Fitting a minibinder to muconolactone delta-isomerase

How do you cover a surface that mixes oily side chains with charges and exposed backbone? Nonpolar groups gain from being buried, while polar groups need new partners when they lose their water. That is the problem at this site on muconolactone delta-isomerase from Acidobacteriaceae.

The target sequence, possibly one domain of the protein: MSLIRFISLCSVLSFATLGYSQTPSMLQVPTTKVLAIGHIVGTPTGDTMRQVMPSEVRDTVNLYLAGKLDQWFVRKDTNGVVFLLNAASVDEAREMLAKLPLVESKRMEFELIPLGPLSPLRYLLQEPKSDAKP

The starting binder, 67 residues with three helices: MNPADLTPEQREELVDRAVAKFEEHLDRLEAEEPDSPESDIEAIQFWYGILSTEEIARYAREIAAAQ

Predicted structure:
Amino acid sequence: MSLIRFISLCSVLSFATLGYSQTPSMLQVPTTKVLAIGHIVGTPTGDTMRQVMPSEVRDTVNLYLAGKLDQWFVRKDTNGVVFLLNAASVDEAREMLAKLPLVESKRMEFELIPLGPLSPLRYLLQEPKSDAKP
Amino acid sequence: MNPADLTPEQREELVDRAVAKFEEHLDRLEAEEPDSPESDIEAIQFWYGILSTEEIARYAREIAAAQ
């Protein structure tokens, strides 16, 4: 009898602690884009970069046409690229990039930075209600 | 700005144009400096630096206007 009640009490405490510890913060905005900062890694091996690049071009343009990639840029600080991806998480962005030939052939690596809307800017566009007088 | 407004056939034409433009550059590199590390770097810089999203968006508008 008491052992069953003890198990139920522990389950209730577990649910309560989850509820208390998961309070939203101002930094918990949804991810709507991922900035992918890429650089060339390693040295050329068996296959030349030229053999891979036509497939890279095709697959990158198809990401753009599918609405998954907004813009790309060449880096001026190193041999690399920056992509602005439409992804809801770093994991989704990583899956998109893993299919690209330069990543598959281990010639490029990306740092992924999740981005969301600027919530404080939204408050600046609203009239402050504490000071407004009709 | 809407590449998503292209038909599947127009999207394929756009992709083929982008690849063809890149391959023209590869052919020039191969004629000048075949199989060099410098040519590999230049091919990457051509792709990401010259075939910008603005250029791809221009191709999309040209293809749509040819209807």

Every structure and outcome here reflects a computed view of the interface, and none is a laboratory measurement. Each trial makes one mutation in the template, meaning the best binder so far.

Does isoleucine in place of Ser52 make the binder hold the target better? No, it is predicted to bind worse, and the template stays. This loop serine only grazes the target's Trp72. Isoleucine rests against that ring and target Val61, but the salt bridge from binder Glu12 to target Arg58 disappears, as does some packing by binder Trp47 and Tyr48. The local gain seems to cost more elsewhere.

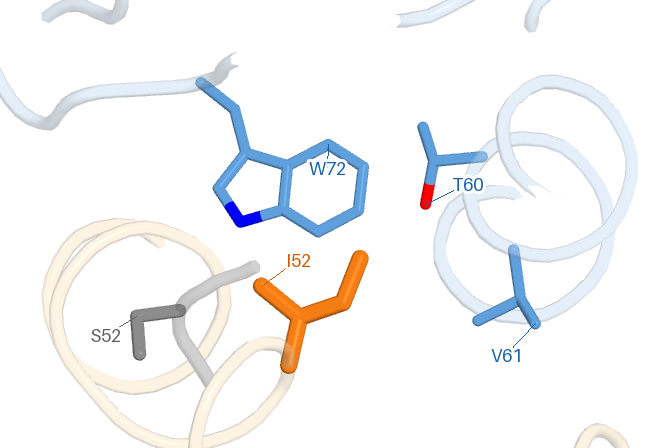
Isoleucine in place of Ser52, with the old side chain gray, the new one orange, and target Thr60, Val61 and Trp72 blue. Here and below, any dashes link polar atoms that lie close in one sampled model; the description keeps to bonds found in a majority of the models.

What does proline in place of Leu51 do to binding? It enhances predicted binding, and this design becomes the template. Either loop residue makes a backbone hydrogen bond to target Trp72. The binder shifts, however, bringing its Phe46 against target Met49, Arg50 and Met53 while giving up some contacts from its Val15, Val19 and Ser39. Proline restricts the backbone, which may favor this new seating.

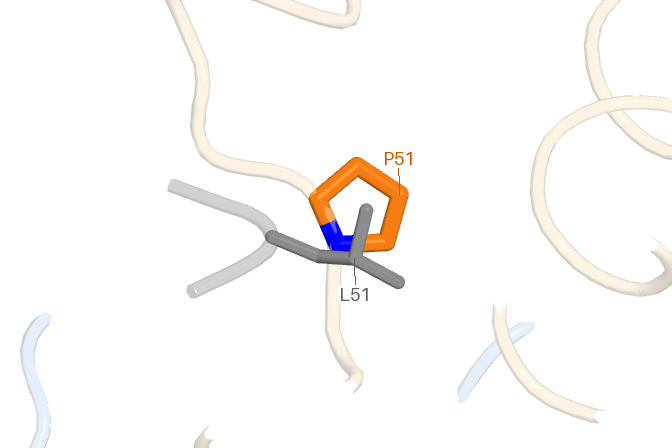
Proline in place of Leu51, with no target residue near enough to draw.

Does tyrosine in place of Pro51 make the association less stable? Yes, the modelled association weakens, so proline stays. The backbone bond to target Trp72 survives, but the binder moves and its Phe46 loses the packing it had gained. Since leucine, proline and tyrosine all make that bond, loop shape is the likelier difference.

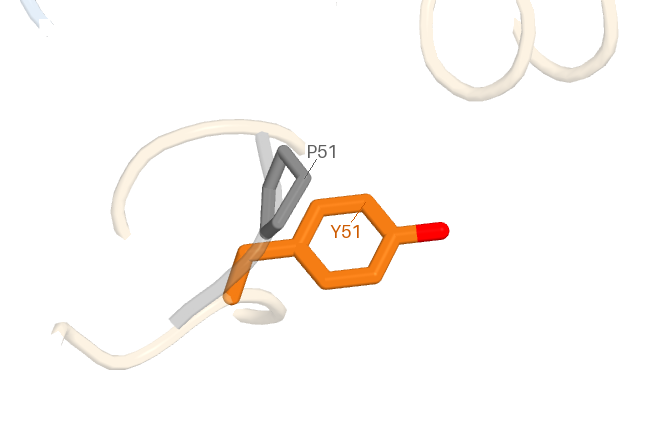
Tyrosine in place of Pro51, with no target residue within drawing range.

How does methionine in place of Leu14 alter the interaction? The predicted interaction is greatly diminished. Both side chains lie against target Leu65 from the first helix, yet the binder repositions and its Phe46 leaves target Met49, Arg50 and Met53. Leucine's compact, branched shape may set the docking in a way that flexible methionine cannot.

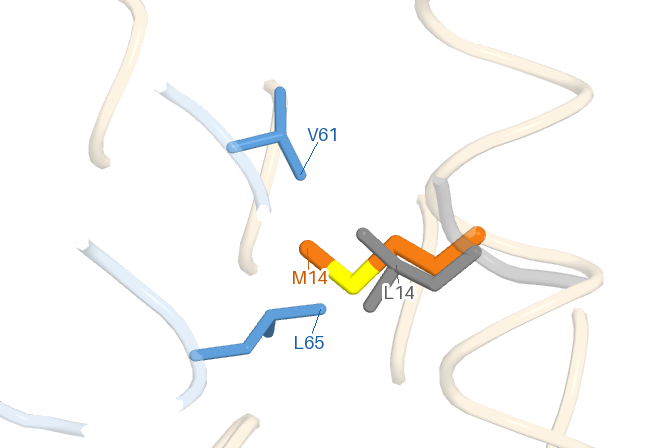
Methionine in place of Leu14, beside target Val61 and Leu65.

Does arginine in place of Ala4 improve binding? Yes, computed binding goes up, and the mutation joins Pro51 in the template. Alanine, in the opening loop, only brushes target Leu65. Arginine lies along the target's Tyr64, Leu65 and Gly67, hydrogen bonds to the backbone of its Tyr64 and Leu69, and forms a salt bridge with its Asp70. Helix ends often expose carbonyl oxygens, so a long, positive hydrogen bond donor plausibly suits this spot.

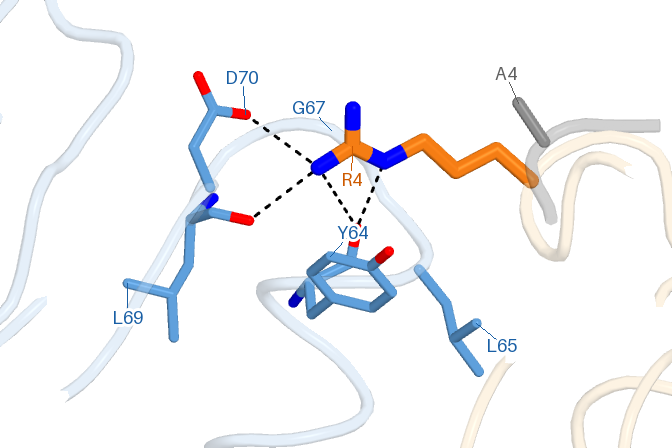
Arginine in place of Ala4, with target Tyr64, Leu65, Gly67, Leu69 and Asp70.

What happens to binding with leucine in place of Thr53? It is predicted to stay about the same, so the template keeps threonine. From the third helix, threonine already touches target Tyr64 and Trp72. Leucine adds target Gln71, but binder Leu14 parts from target Leu65, perhaps an even trade.

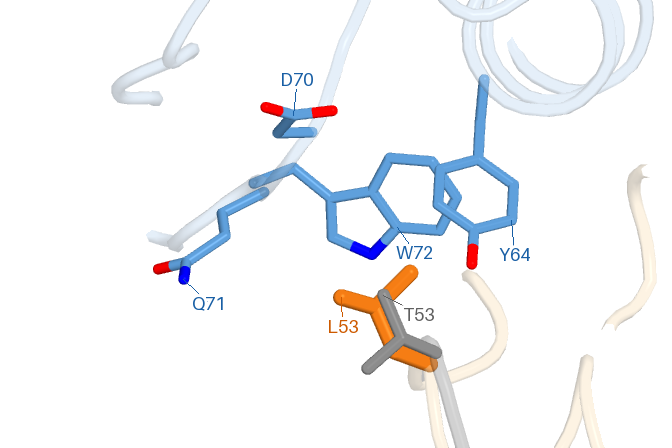
Leucine in place of Thr53, with target Tyr64, Asp70, Gln71 and Trp72.

Does glutamate in place of Ser39 destabilize the complex? No, modelled stability is about the same, and the mutation is left behind. The loop serine scarcely reaches target Gly46, and glutamate finds no lasting partner, so its charge probably remains in water.

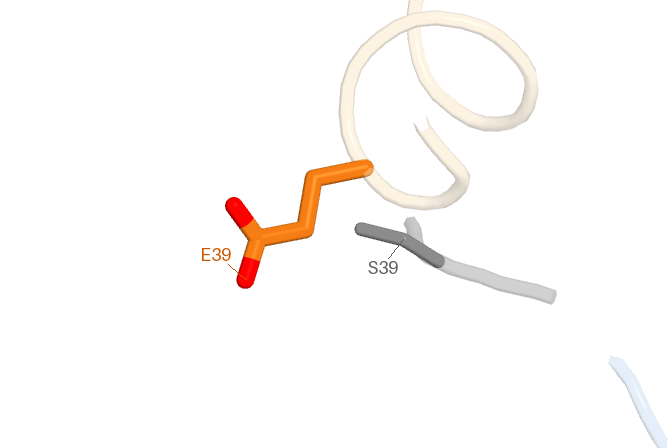
Glutamate in place of Ser39, with the old binder overlaid on the new pose and no target residue close enough to draw.

How does glutamine in place of Asp27 affect the interaction? It leaves the predicted interaction essentially unaltered, and aspartate stays. This first-helix residue only skims target Arg50, and glutamate makes no consistent contact. So marginal an approach between opposite charges apparently contributes little.

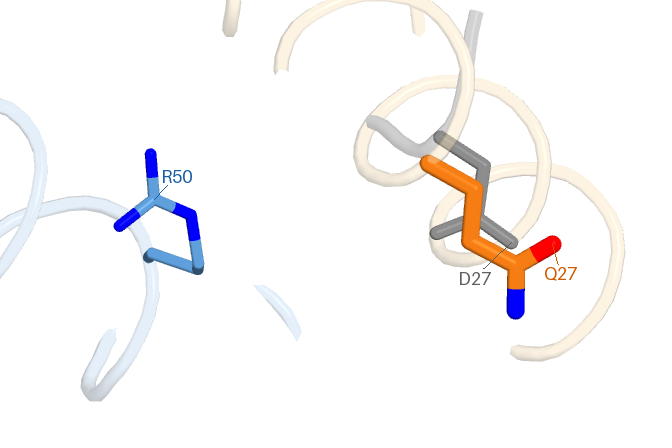
Glutamine in place of Asp27, near target Arg50.

Does tryptophan in place of Val15 give a tighter binder? No, it is expected to bind far worse. Valine touches target Arg58 from the first helix, and tryptophan extends to target Val61, Asn62 and Leu65 too. But the binder shifts, and its Arg4 loses its hydrogen bonds to the target backbone and its packing against target Leu65. The large ring may lever that anchor out of position.

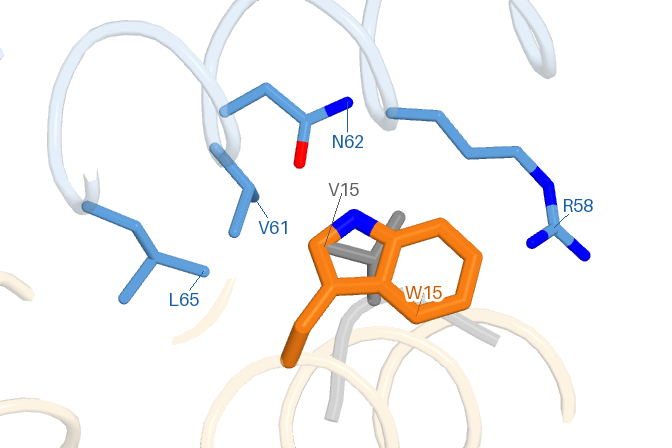
Tryptophan in place of Val15, with target Arg58, Val61, Asn62 and Leu65.

What does tyrosine in place of Ile44 do to binding? It leaves computed binding about level and is not adopted. Isoleucine, on the second helix, lightly meets target Arg75 and Asn79, whereas tyrosine settles on target Val74. Binder Glu23 gains contact with target Pro54 while binder Ile50 loses target Val57, and these changes may cancel.

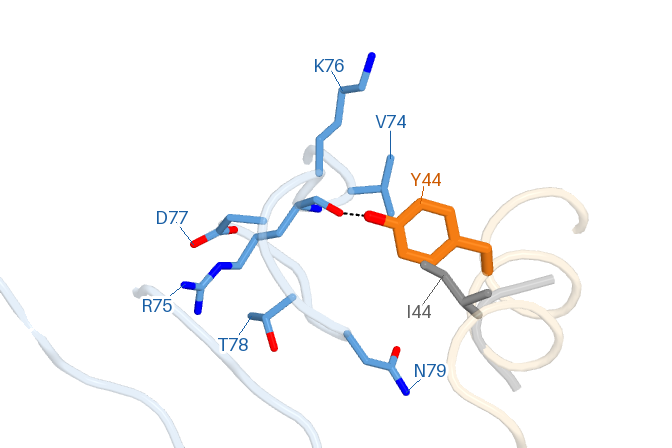
Tyrosine in place of Ile44, with the target stretch from Val74 to Asn79.

Does aspartate in place of Glu30 make the association less stable? No, predicted stability hardly changes, and the template stands. Both acids form a salt bridge from the first helix to target Arg50, whose flexible side chain can presumably accommodate the shorter partner.

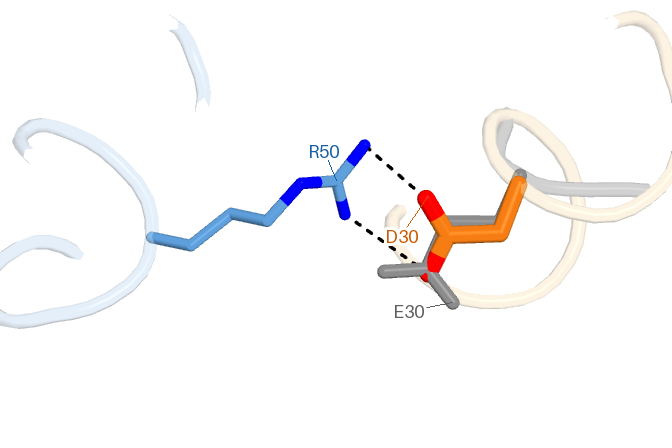
Aspartate in place of Glu30, beside target Arg50.

How does valine in place of Ser52 alter the interaction? The modelled interaction is diminished. Valine meets target Trp72 more fully than serine does, but the binder moves. Despite some new packing elsewhere, its Arg4 loses the salt bridge to target Asp70, and its Pro3 and Leu14 leave target Tyr64 and Leu65, respectively. Valine and isoleucine both branch next to the backbone, which this loop may tolerate poorly.

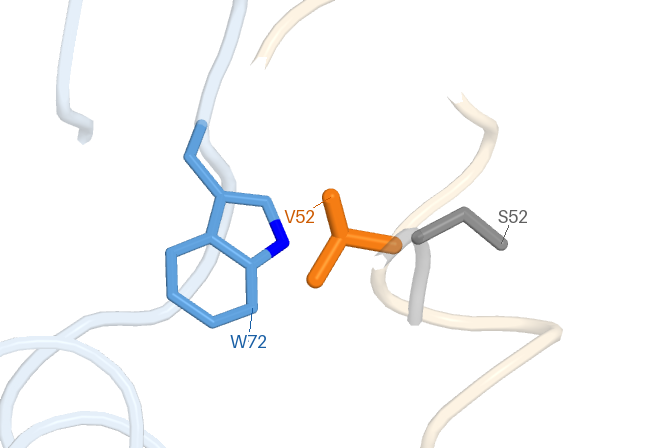
Valine in place of Ser52, beside target Trp72.

Does tryptophan in place of Arg4 strengthen binding? No, predicted binding falls, so arginine stays. Of arginine's contacts, tryptophan keeps only the packing against target Tyr64, and binder Pro3 slips off that residue. Like alanine, it lacks the hydrogen bonds and salt bridge, suggesting that polar chemistry matters more here than size.

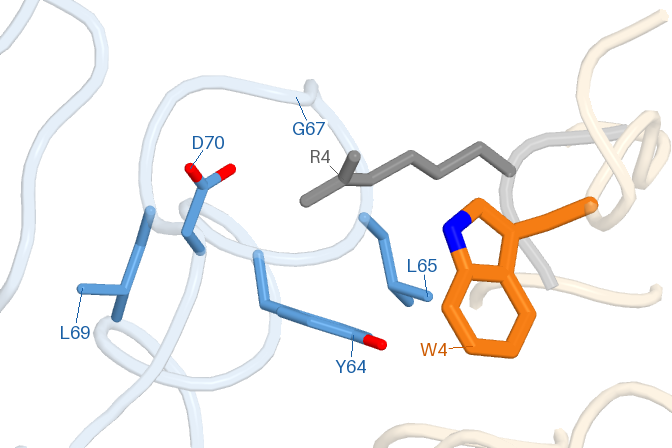
Tryptophan in place of Arg4, with target Tyr64, Leu65, Gly67, Leu69 and Asp70.

What effect does phenylalanine in place of Arg11 have? It severely impairs predicted binding. This first-helix arginine both leans on target Leu65 and hydrogen bonds to its backbone. Phenylalanine preserves the packing but cannot donate the bond, and binder Arg4 also loses its bond to target Leu69. Those polar losses probably underlie the drop.

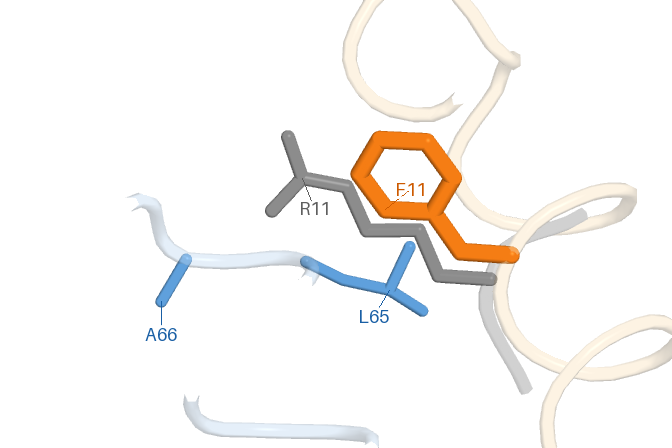
Phenylalanine in place of Arg11, with target Leu65 and Ala66.

Does tyrosine in place of Arg11 destabilize the complex? Yes, the computed association is far less stable, and arginine again remains. Tyrosine touches target Leu65, but its hydroxyl does not replace the backbone bond, and binder Arg4 loses its bond to target Tyr64. Both aromatic trials suggest that this position needs arginine's reach and hydrogen bonding geometry.

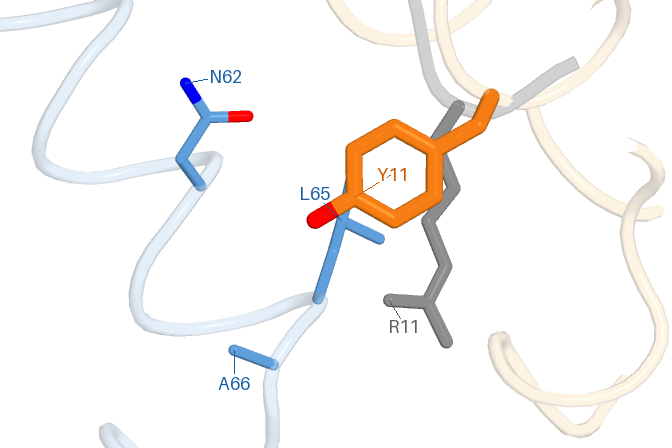
Tyrosine in place of Arg11, with target Asn62, Leu65 and Ala66.

How does methionine in place of Ile50 change the interaction? The prediction is much the same, so isoleucine stays. This loop position keeps target Val57 and exchanges target Trp72 for Thr60, while binder Pro51 picks up target Val61. Either nonpolar side chain seems to serve.

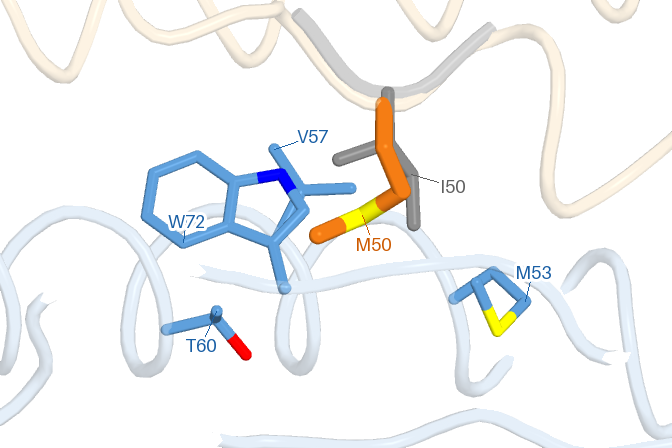
Methionine in place of Ile50, with target Met53, Val57, Thr60 and Trp72.

Does tryptophan in place of Phe22 improve binding? No, it is predicted to bind far worse. Either ring reaches from the first helix to target Met53, Pro54 and Val57. Some packing is gained elsewhere, but binder Phe46 loses target Met53, and binder Trp47 loses target Val74 and its hydrogen bond to target Asn79. The larger ring may crowd these aromatic neighbors.

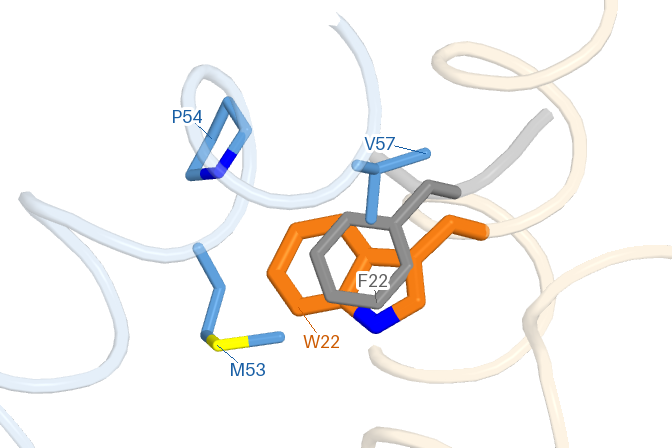
Tryptophan in place of Phe22, with target Met53, Pro54 and Val57.

The best design overall carries proline in place of Leu51 and arginine in place of Ala4. It is predicted to bind far better than the start, and its interface is modelled with confidence.

Its sequence: MNPRDLTPEQREELVDRAVAKFEEHLDRLEAEEPDSPESDIEAIQFWYGIPSTEEIARYAREIAAAQ

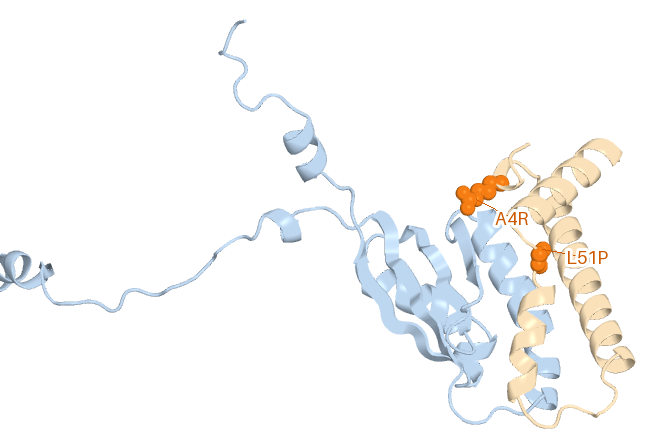
The whole final complex, with the target pale blue, the binder pale orange, and the changed side chains, Arg4 and Pro51, as orange spheres.

What, then, does this target want? The predictions favor a nonpolar center with polar anchors around it. Binder Phe22, Phe46 and Trp47 gather around target Met53, with Trp47 also reaching target Ile40, Val74 and Val81. Binder Ile50, Thr53 and Ile56 cover target Trp72, and proline is favored at binder position 51. Arginines at binder positions 4 and 11 bond to the backbone where the target helix ends, leucine at 14 rests on target Leu65, and acids at 16 and 30 pair with target Arg58 and Arg50.

In the binder, the predictions disfavor aromatic replacements for those arginines, tryptophan at 15 or 22, methionine at 14, tyrosine at 51, and valine or isoleucine at 52. They are largely indifferent to the mutations tried at 27, 30, 39, 44, 50 and 53. Above all, they favor keeping the aromatic cluster and the arginine anchors seated over adding contacts at any one position.